Researcher: The surface this nanobody covers on a betaproteobacterial 5-formyltetrahydrofolate cyclo-ligase spans arginine-bearing helices, nearby loops and a stretch of strand.

Target sequence: MSGDVPDKVSLRRQLRRARAALTPTRRRQAVAAFTRNVLRSGLLLRYRRIGFYASMPNELDLWPLIRTAQARGRQCFLPVVPKGCGKRMRFREWRPGGRFQANRYGIAEVVARKAYAARTMDLLFVPLLGFDVAGNRLGMGGGYYDATLAFLRMRRAWRKPVLIGAAYECQRLPAVPVESWDYPLDWVLTDSAIYRCRPNRRVMS

Starting nanobody: EVQLVESGGGLVQAGGSLRLSCVASGIIDIDESMAWYRQPPGNERDWVATIIVGSPLYADSVKGRFTVSRDNAKNTLYLQMNSLEPEDTATYYCWDNSNQIWGQGTLVTVSS

Modelled complex:
Amino acid sequence: MSGDVPDKVSLRRQLRRARAALTPTRRRQAVAAFTRNVLRSGLLLRYRRIGFYASMPNELDLWPLIRTAQARGRQCFLPVVPKGCGKRMRFREWRPGGRFQANRYGIAEVVARKAYAARTMDLLFVPLLGFDVAGNRLGMGGGYYDATLAFLRMRRAWRKPVLIGAAYECQRLPAVPVESWDYPLDWVLTDSAIYRCRPNRRVMS
Amino acid sequence: EVQLVESGGGLVQAGGSLRLSCVASGIIDIDESMAWYRQPPGNERDWVATIIVGSPLYADSVKGRFTVSRDNAKNTLYLQMNSLEPEDTATYYCWDNSNQIWGQGTLVTVSS
């Protein structure tokens, strides 16, 4: 566009401010509208093993969607951050009555013996600060999802999971700065729209 | 409309204790998370403790000293703060996830 492209640090700050400006009423309306859009898309019922993330207060709230997925008989999984210096996360199933513990970032993790690789998920919700309609995402900067999803670049796009970004509409950018190693989302769903970003990608059953 | 009102803050000597309360004026979902955050002077808001589906969770800096609990009959979230240190000085905020709302905060000052 112009020769003056904002850096990712500046964009992240801008997007955090945009989310922070939403009122409680607007947030509740957006969560309800987003949840309806996910149901309308058919994605929740099409897939059995679904990875979510534990929403923080500034993120679009996924907890109502997780409860809906459980009520619809889906297996619902949440990420576990590796203990060492690695960034490849695994996923633990959350069942009714399941307990949580906090990781070092204050994020809830399921207490369970078995943990699963991301490639075993059919559908995966990916957190983001910003997105564009091509499915490029601007993450929080920690690199956990980039490392966790790196296998998709190596194995071509025929493998699960189907990647969904969940966001408020205000997190949409005209274009996200991308690197050659970035892997785009298949969908982005907001309170306002369903964006099918990669209609040609298939998931082999 | 749901509002959260924190109380119980004040000035306390290091090593002392305080109990904070967060009273909700409307319906809260007992199956949703509620949390305490704090904002030290001139700093960003930091996570302190959460109750989620009956699980109490704590930041490392307060583990063993603070206890979060809720009384669903009274629509109240509590934070029992023991062995207070000057580094605990902050405005403490309550968060209710189901209503997506913050309280107005209560100031805790811990003097040496």

Modeller: Every structure and binding outcome here is a computational prediction, not a measurement. Numbering runs sequentially along each chain, without an antibody scheme, and all mutations are in the binder.

Researcher: Judge the variant with isoleucine in place of Asn97, in CDR3: does binding drop?

Modeller: Yes, predicted binding drops sharply, and no reliable pose emerges. Asn97 hydrogen-bonds to target Asp61, which a hydrocarbon side chain cannot do.

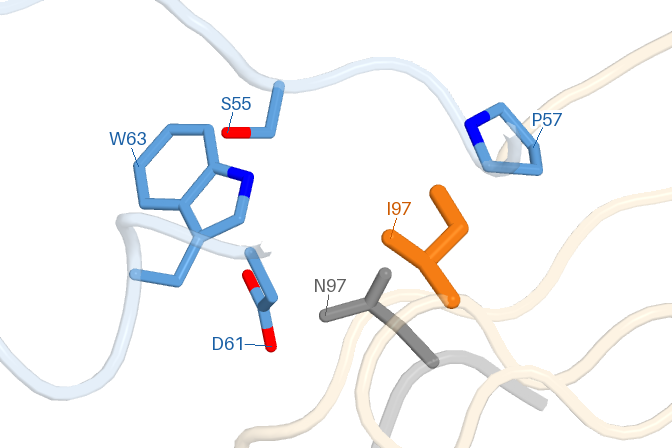
Isoleucine in place of Asn97, overlaid on the parent's pose near target Asp61 and Trp63, with old side chains gray, new ones orange and target residues blue. In every panel, a dashed line is a polar contact in that particular model; the description keeps to bonds found in a majority of the models.

Researcher: Do phenylalanines in place of CDR2's Ser55 and Leu57, with leucine in place of CDR3's Asn99, weaken the hold?

Modeller: Yes, the predicted hold is much reduced, with no dependable placement. In the parent sequence, Ser55 hydrogen-bonds to target Phe100's backbone, Leu57 lies against that strand, and Asn99's backbone bonds to target Arg28. No mutation can be blamed individually.

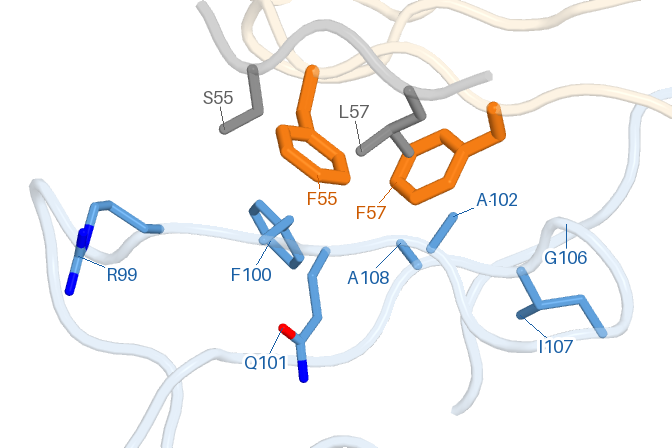
Phenylalanines in place of Ser55 and Leu57, near target Phe100, Gln101 and Ala102.

Researcher: Would glutamate in place of CDR3's Gln100 be a step backward?

Modeller: Yes, predicted binding worsens greatly, and the pose becomes uncertain. Gln100 rests against target Arg27 and Arg28, so an acid looks attractive, but nearby target Asp61 may repel it.

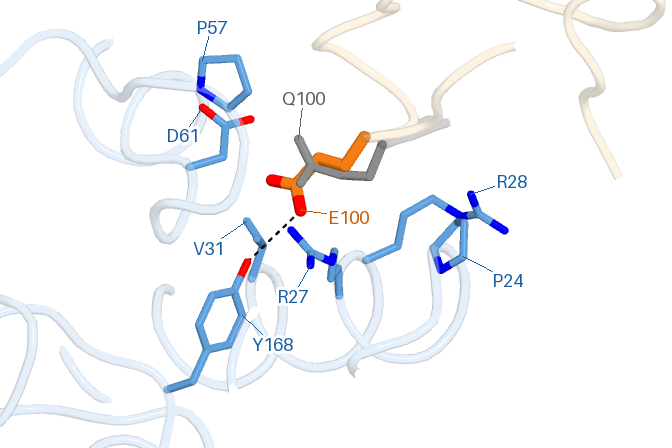
Glutamate in place of Gln100, near target Arg27, Arg28 and Asp61.

Researcher: Does lysine in place of Asn97 compromise recognition?

Modeller: Yes, severely in the prediction, which finds no convincing pose. Lysine could pair with target Asp61, but that site may need asparagine's short, neutral amide.

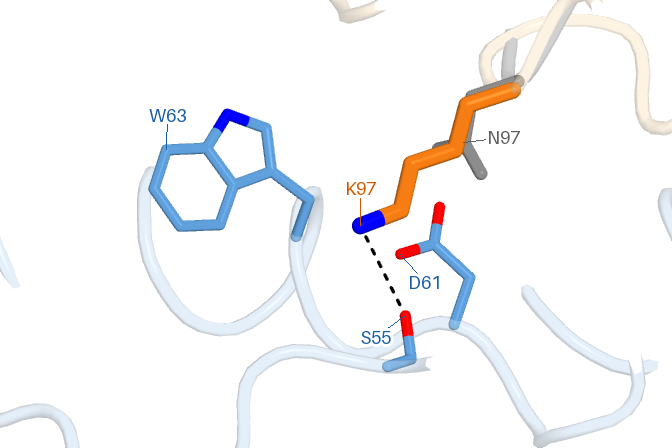
Lysine in place of Asn97, near target Asp61 and Trp63.

Researcher: Does tyrosine in place of Ser33, in CDR1, tighten or loosen the modelled complex?

Modeller: It tightens the modelled complex greatly, and this variant becomes the parent sequence. Serine makes no lasting contact, whereas tyrosine reaches target Trp63. That packing may contribute without being the whole explanation.

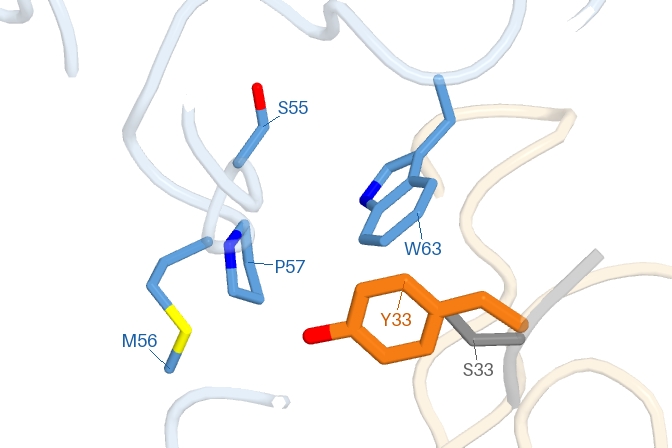
Tyrosine in place of Ser33, near target Pro57 and Trp63.

Researcher: Judge glycine in place of Ser55: does binding drop?

Modeller: Yes, predicted binding drops. Serine's hydrogen bond and packing with target Phe100 disappear. Binder Gly54 picks up a backbone bond there, but Val53 and Leu57 lose contacts, perhaps because the loop becomes more flexible.

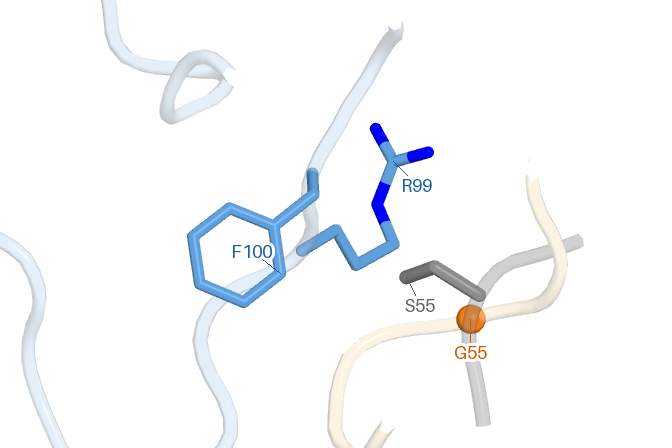
Glycine in place of Ser55, near target Arg99 and Phe100.

Researcher: Do aspartate in place of Tyr33, arginine in place of Ser55 and isoleucine in place of Gln100 reduce the hold?

Modeller: Yes, the predicted hold is far weaker, with no trustworthy pose. Contacts with target Trp63, Phe100, Arg27 and Arg28 are all at stake, so the cause cannot be isolated.

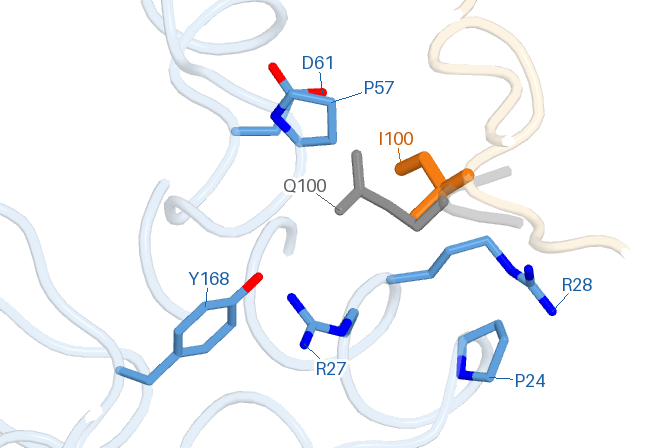
Isoleucine in place of Gln100, near target Arg27 and Arg28.

Researcher: Would arginine in place of Tyr33 be a step backward?

Modeller: Yes, a large one in the prediction. Packing on target Trp63 gives way to a hydrogen bond with target Ser55's backbone. A long, charged side chain probably suits this largely nonpolar patch poorly.

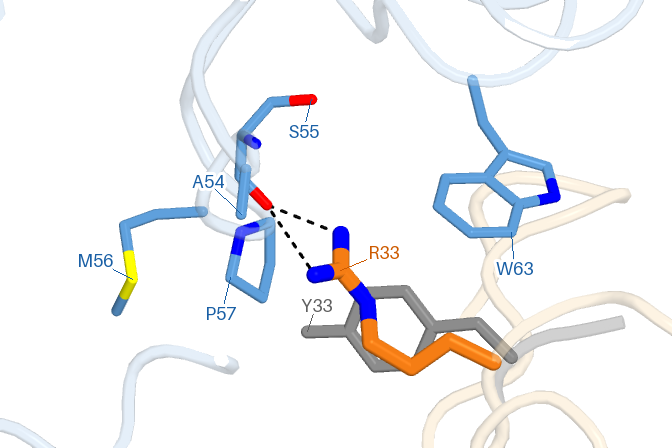
Arginine in place of Tyr33, near target Ser55 and Trp63.

Researcher: Does asparagine in place of Tyr33 compromise recognition?

Modeller: No, predicted recognition is essentially unaffected, and the parent sequence keeps tyrosine. Asparagine loses the target Trp63 contact and forms no stable replacement, so the ring is dispensable. The contacts don't explain why asparagine serves where serine falls short.

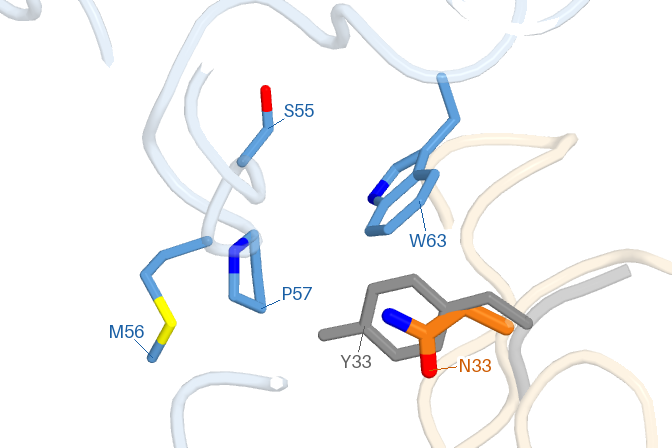
Asparagine in place of Tyr33, near target Pro57 and Trp63.

Researcher: Does asparagine in place of Gln100 tighten or loosen the complex?

Modeller: It loosens the modelled complex considerably. The shorter amide still touches target Arg27 and gains hydrogen bonds to target Asn58, but leaves target Arg28, as does binder Asn99. Despite new contacts elsewhere, glutamine's reach seems to matter.

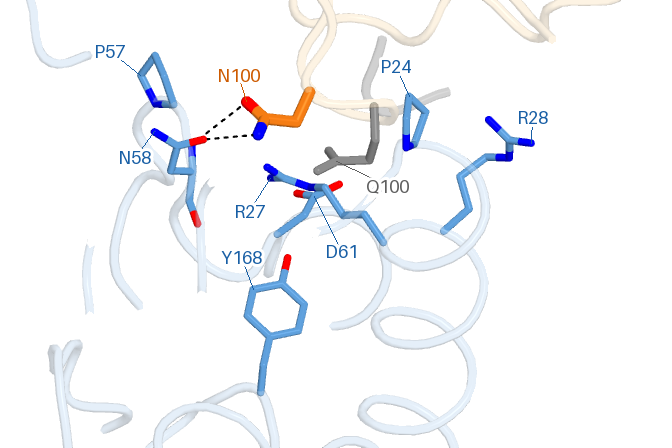
Asparagine in place of Gln100, near target Arg27, Arg28 and Asn58.

Researcher: Judge phenylalanine in place of CDR1's Glu32: does binding drop?

Modeller: No, predicted binding climbs, and the mutation joins the parent sequence. A salt bridge to target Arg67 is traded for packing against both that arginine and target Trp63. An aromatic face plausibly offers more than an exposed charge pair.

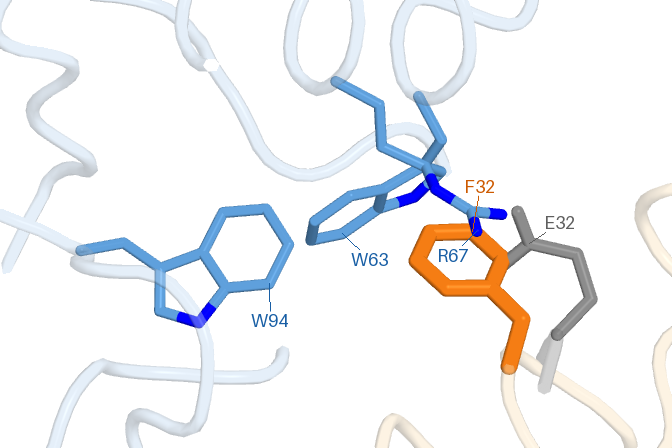
Phenylalanine in place of Glu32, near target Trp63, Arg67 and Trp94.

Researcher: Does threonine in place of CDR2's Ile52 reduce the hold?

Modeller: Yes, drastically in the prediction, leaving the pose unresolved. Ile52 spans target Trp63 and Phe100, and smaller, more polar threonine probably fills that hydrophobic space badly.

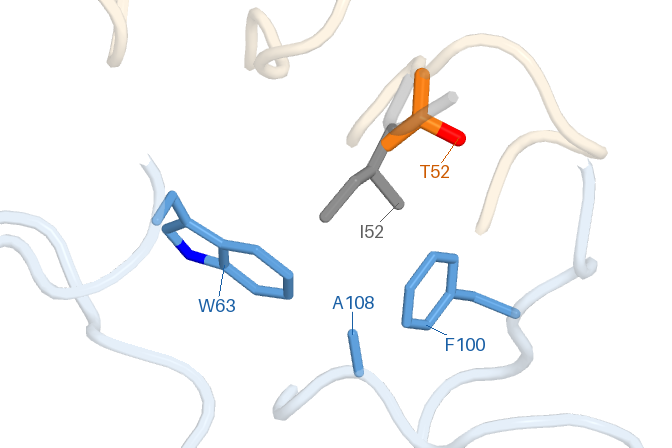
Threonine in place of Ile52, overlaid on the parent's pose near target Trp63 and Phe100.

Researcher: Would threonine in place of Ser55 be a step backward?

Modeller: No, the prediction is more like standing still, and serine stays. Threonine only grazes target Arg99 and Phe100, without serine's hydrogen bond, suggesting that a small polar side chain matters more than that bond.

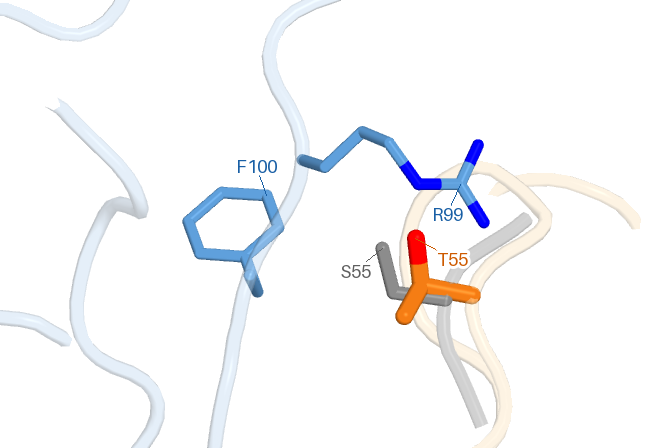
Threonine in place of Ser55, near target Arg99 and Phe100.

Researcher: Do aspartate in place of CDR1's Ile30, alanine in place of CDR2's Val53 and leucine in place of neighbouring Pro56 compromise recognition?

Modeller: No, predicted recognition improves, and all three enter the parent sequence. Where isoleucine had no steady partner, Asp30 takes over the salt bridge to target Arg67 from binder Asp29. Ala53 keeps target Phe100 but releases target Trp94, which binder Phe32 now touches. Position 56 stays clear of the target. The credit cannot be divided.

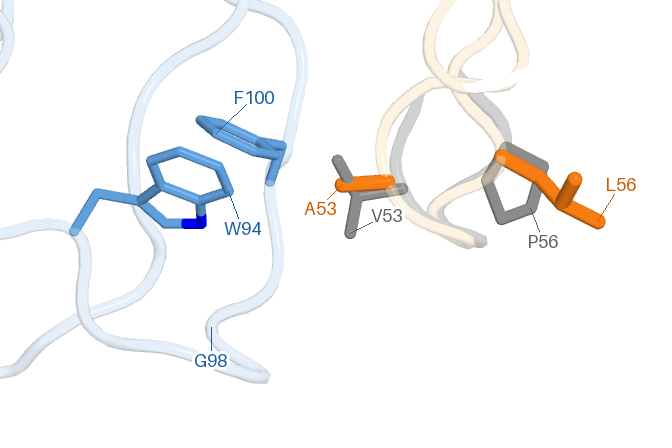
Alanine in place of Val53 and leucine in place of Pro56, near target Trp94 and Phe100.

Researcher: Do tryptophan in place of Phe32, proline in place of Ala53 and asparagine in place of Ser55 tighten or loosen the complex?

Modeller: They loosen the modelled complex greatly. Tryptophan keeps phenylalanine's partners and asparagine adds a bond to target Gly98's backbone, but proline leaves target Phe100. Binder Ile52 and Leu57 also lose packing, and the salt bridge reverts to Asp29. CDR2 may be distorted, though no single cause is established.

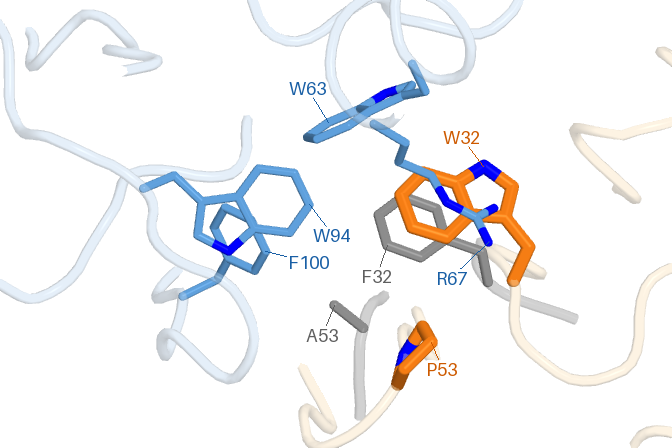
Tryptophan in place of Phe32 and proline in place of Ala53, near target Trp63, Trp94 and Phe100.

Researcher: Judge aspartate in place of Ser55, methionine in place of Leu57 and lysine in place of Asn97: does binding drop?

Modeller: Yes, predicted binding drops steeply. Aspartate and lysine form salt bridges with target Arg99 and Asp61, respectively, but methionine misses target Ala108, and binder Phe32 slips off target Trp63 and Arg67. Lysine is a suspect, having also hurt on its own.

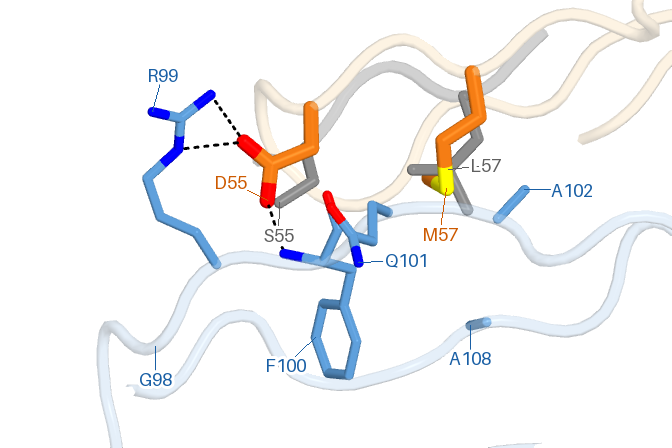
Aspartate in place of Ser55 and methionine in place of Leu57, near target Arg99, Phe100 and Ala108.

Researcher: Does isoleucine in place of Ala53 reduce the hold?

Modeller: Yes, the predicted hold is reduced. Isoleucine adds target Trp94 to its Phe100 contact, but binder Phe32 loses both target tryptophans and Asp30 loses its salt bridge. The extra bulk seems to crowd CDR1.

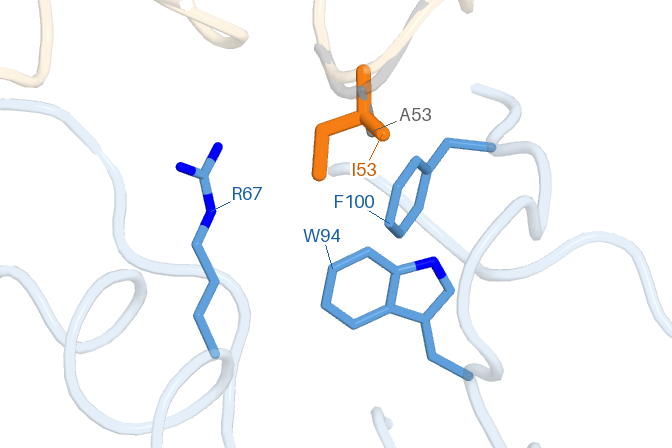
Isoleucine in place of Ala53, near target Trp94 and Phe100.

Researcher: Would leucine in place of Ser55 be a step backward?

Modeller: Yes, predicted binding worsens greatly. Leucine lies against target Arg99 and Phe100 without serine's hydrogen bond, and binder Leu57 loses target Ala108. Since threonine is tolerated, greasy bulk is the likelier problem.

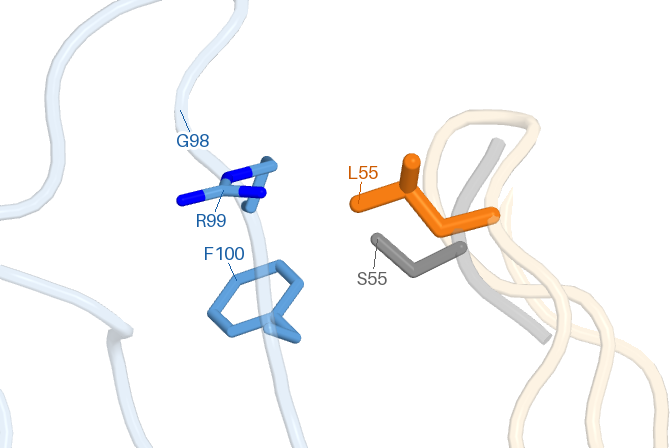
Leucine in place of Ser55, near target Arg99 and Phe100.

Researcher: Which design is best overall?

Modeller: The one carrying Asp30, Phe32, Tyr33, Ala53 and Leu56. It is predicted to bind far better than the start, with a confidently modelled interface.

Final sequence: EVQLVESGGGLVQAGGSLRLSCVASGIIDDDFYMAWYRQPPGNERDWVATIIAGSLLYADSVKGRFTVSRDNAKNTLYLQMNSLEPEDTATYYCWDNSNQIWGQGTLVTVSS

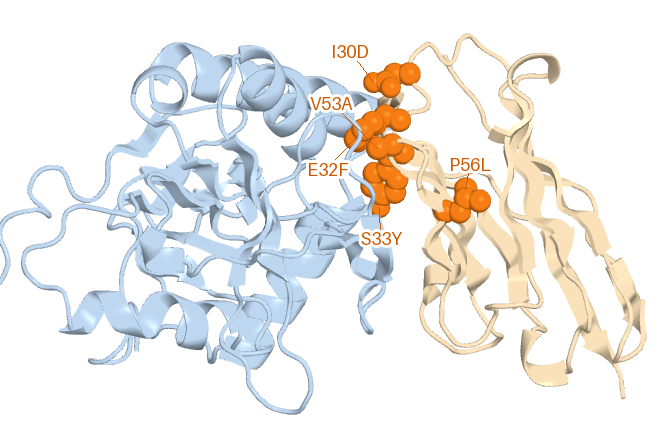
The final complex, with the target pale blue, the binder pale orange and side chains that differ from the start as orange spheres.

Researcher: What does this target want from a binder?

Modeller: The predictions favor hydrophobic cover for its Trp63, Trp94 and Phe100, supplied by binder Phe32 and Ile52, with small Ala53 leaving room. Binder position 33 takes tyrosine or asparagine, and 55 takes serine or threonine. Neutral amides of the original lengths suit CDR3: Asn97 for target Asp61, and Gln100 for target Arg27 and Arg28.

Less directly tested are binder Asp30 at target Arg67 and Leu57 along the strand. Binder Tyr37, Trp95 and Trp102 surround target Pro57, and Trp47 covers target Ala102, but none of those four is varied.

The predictions argue against charge at binder positions 33, 97 and 100, isoleucine at 53 or 97, threonine at 52, and glycine or greasy bulk at 55. A new salt bridge or hydrogen bond is no assurance of better predicted binding when neighbouring contacts give way.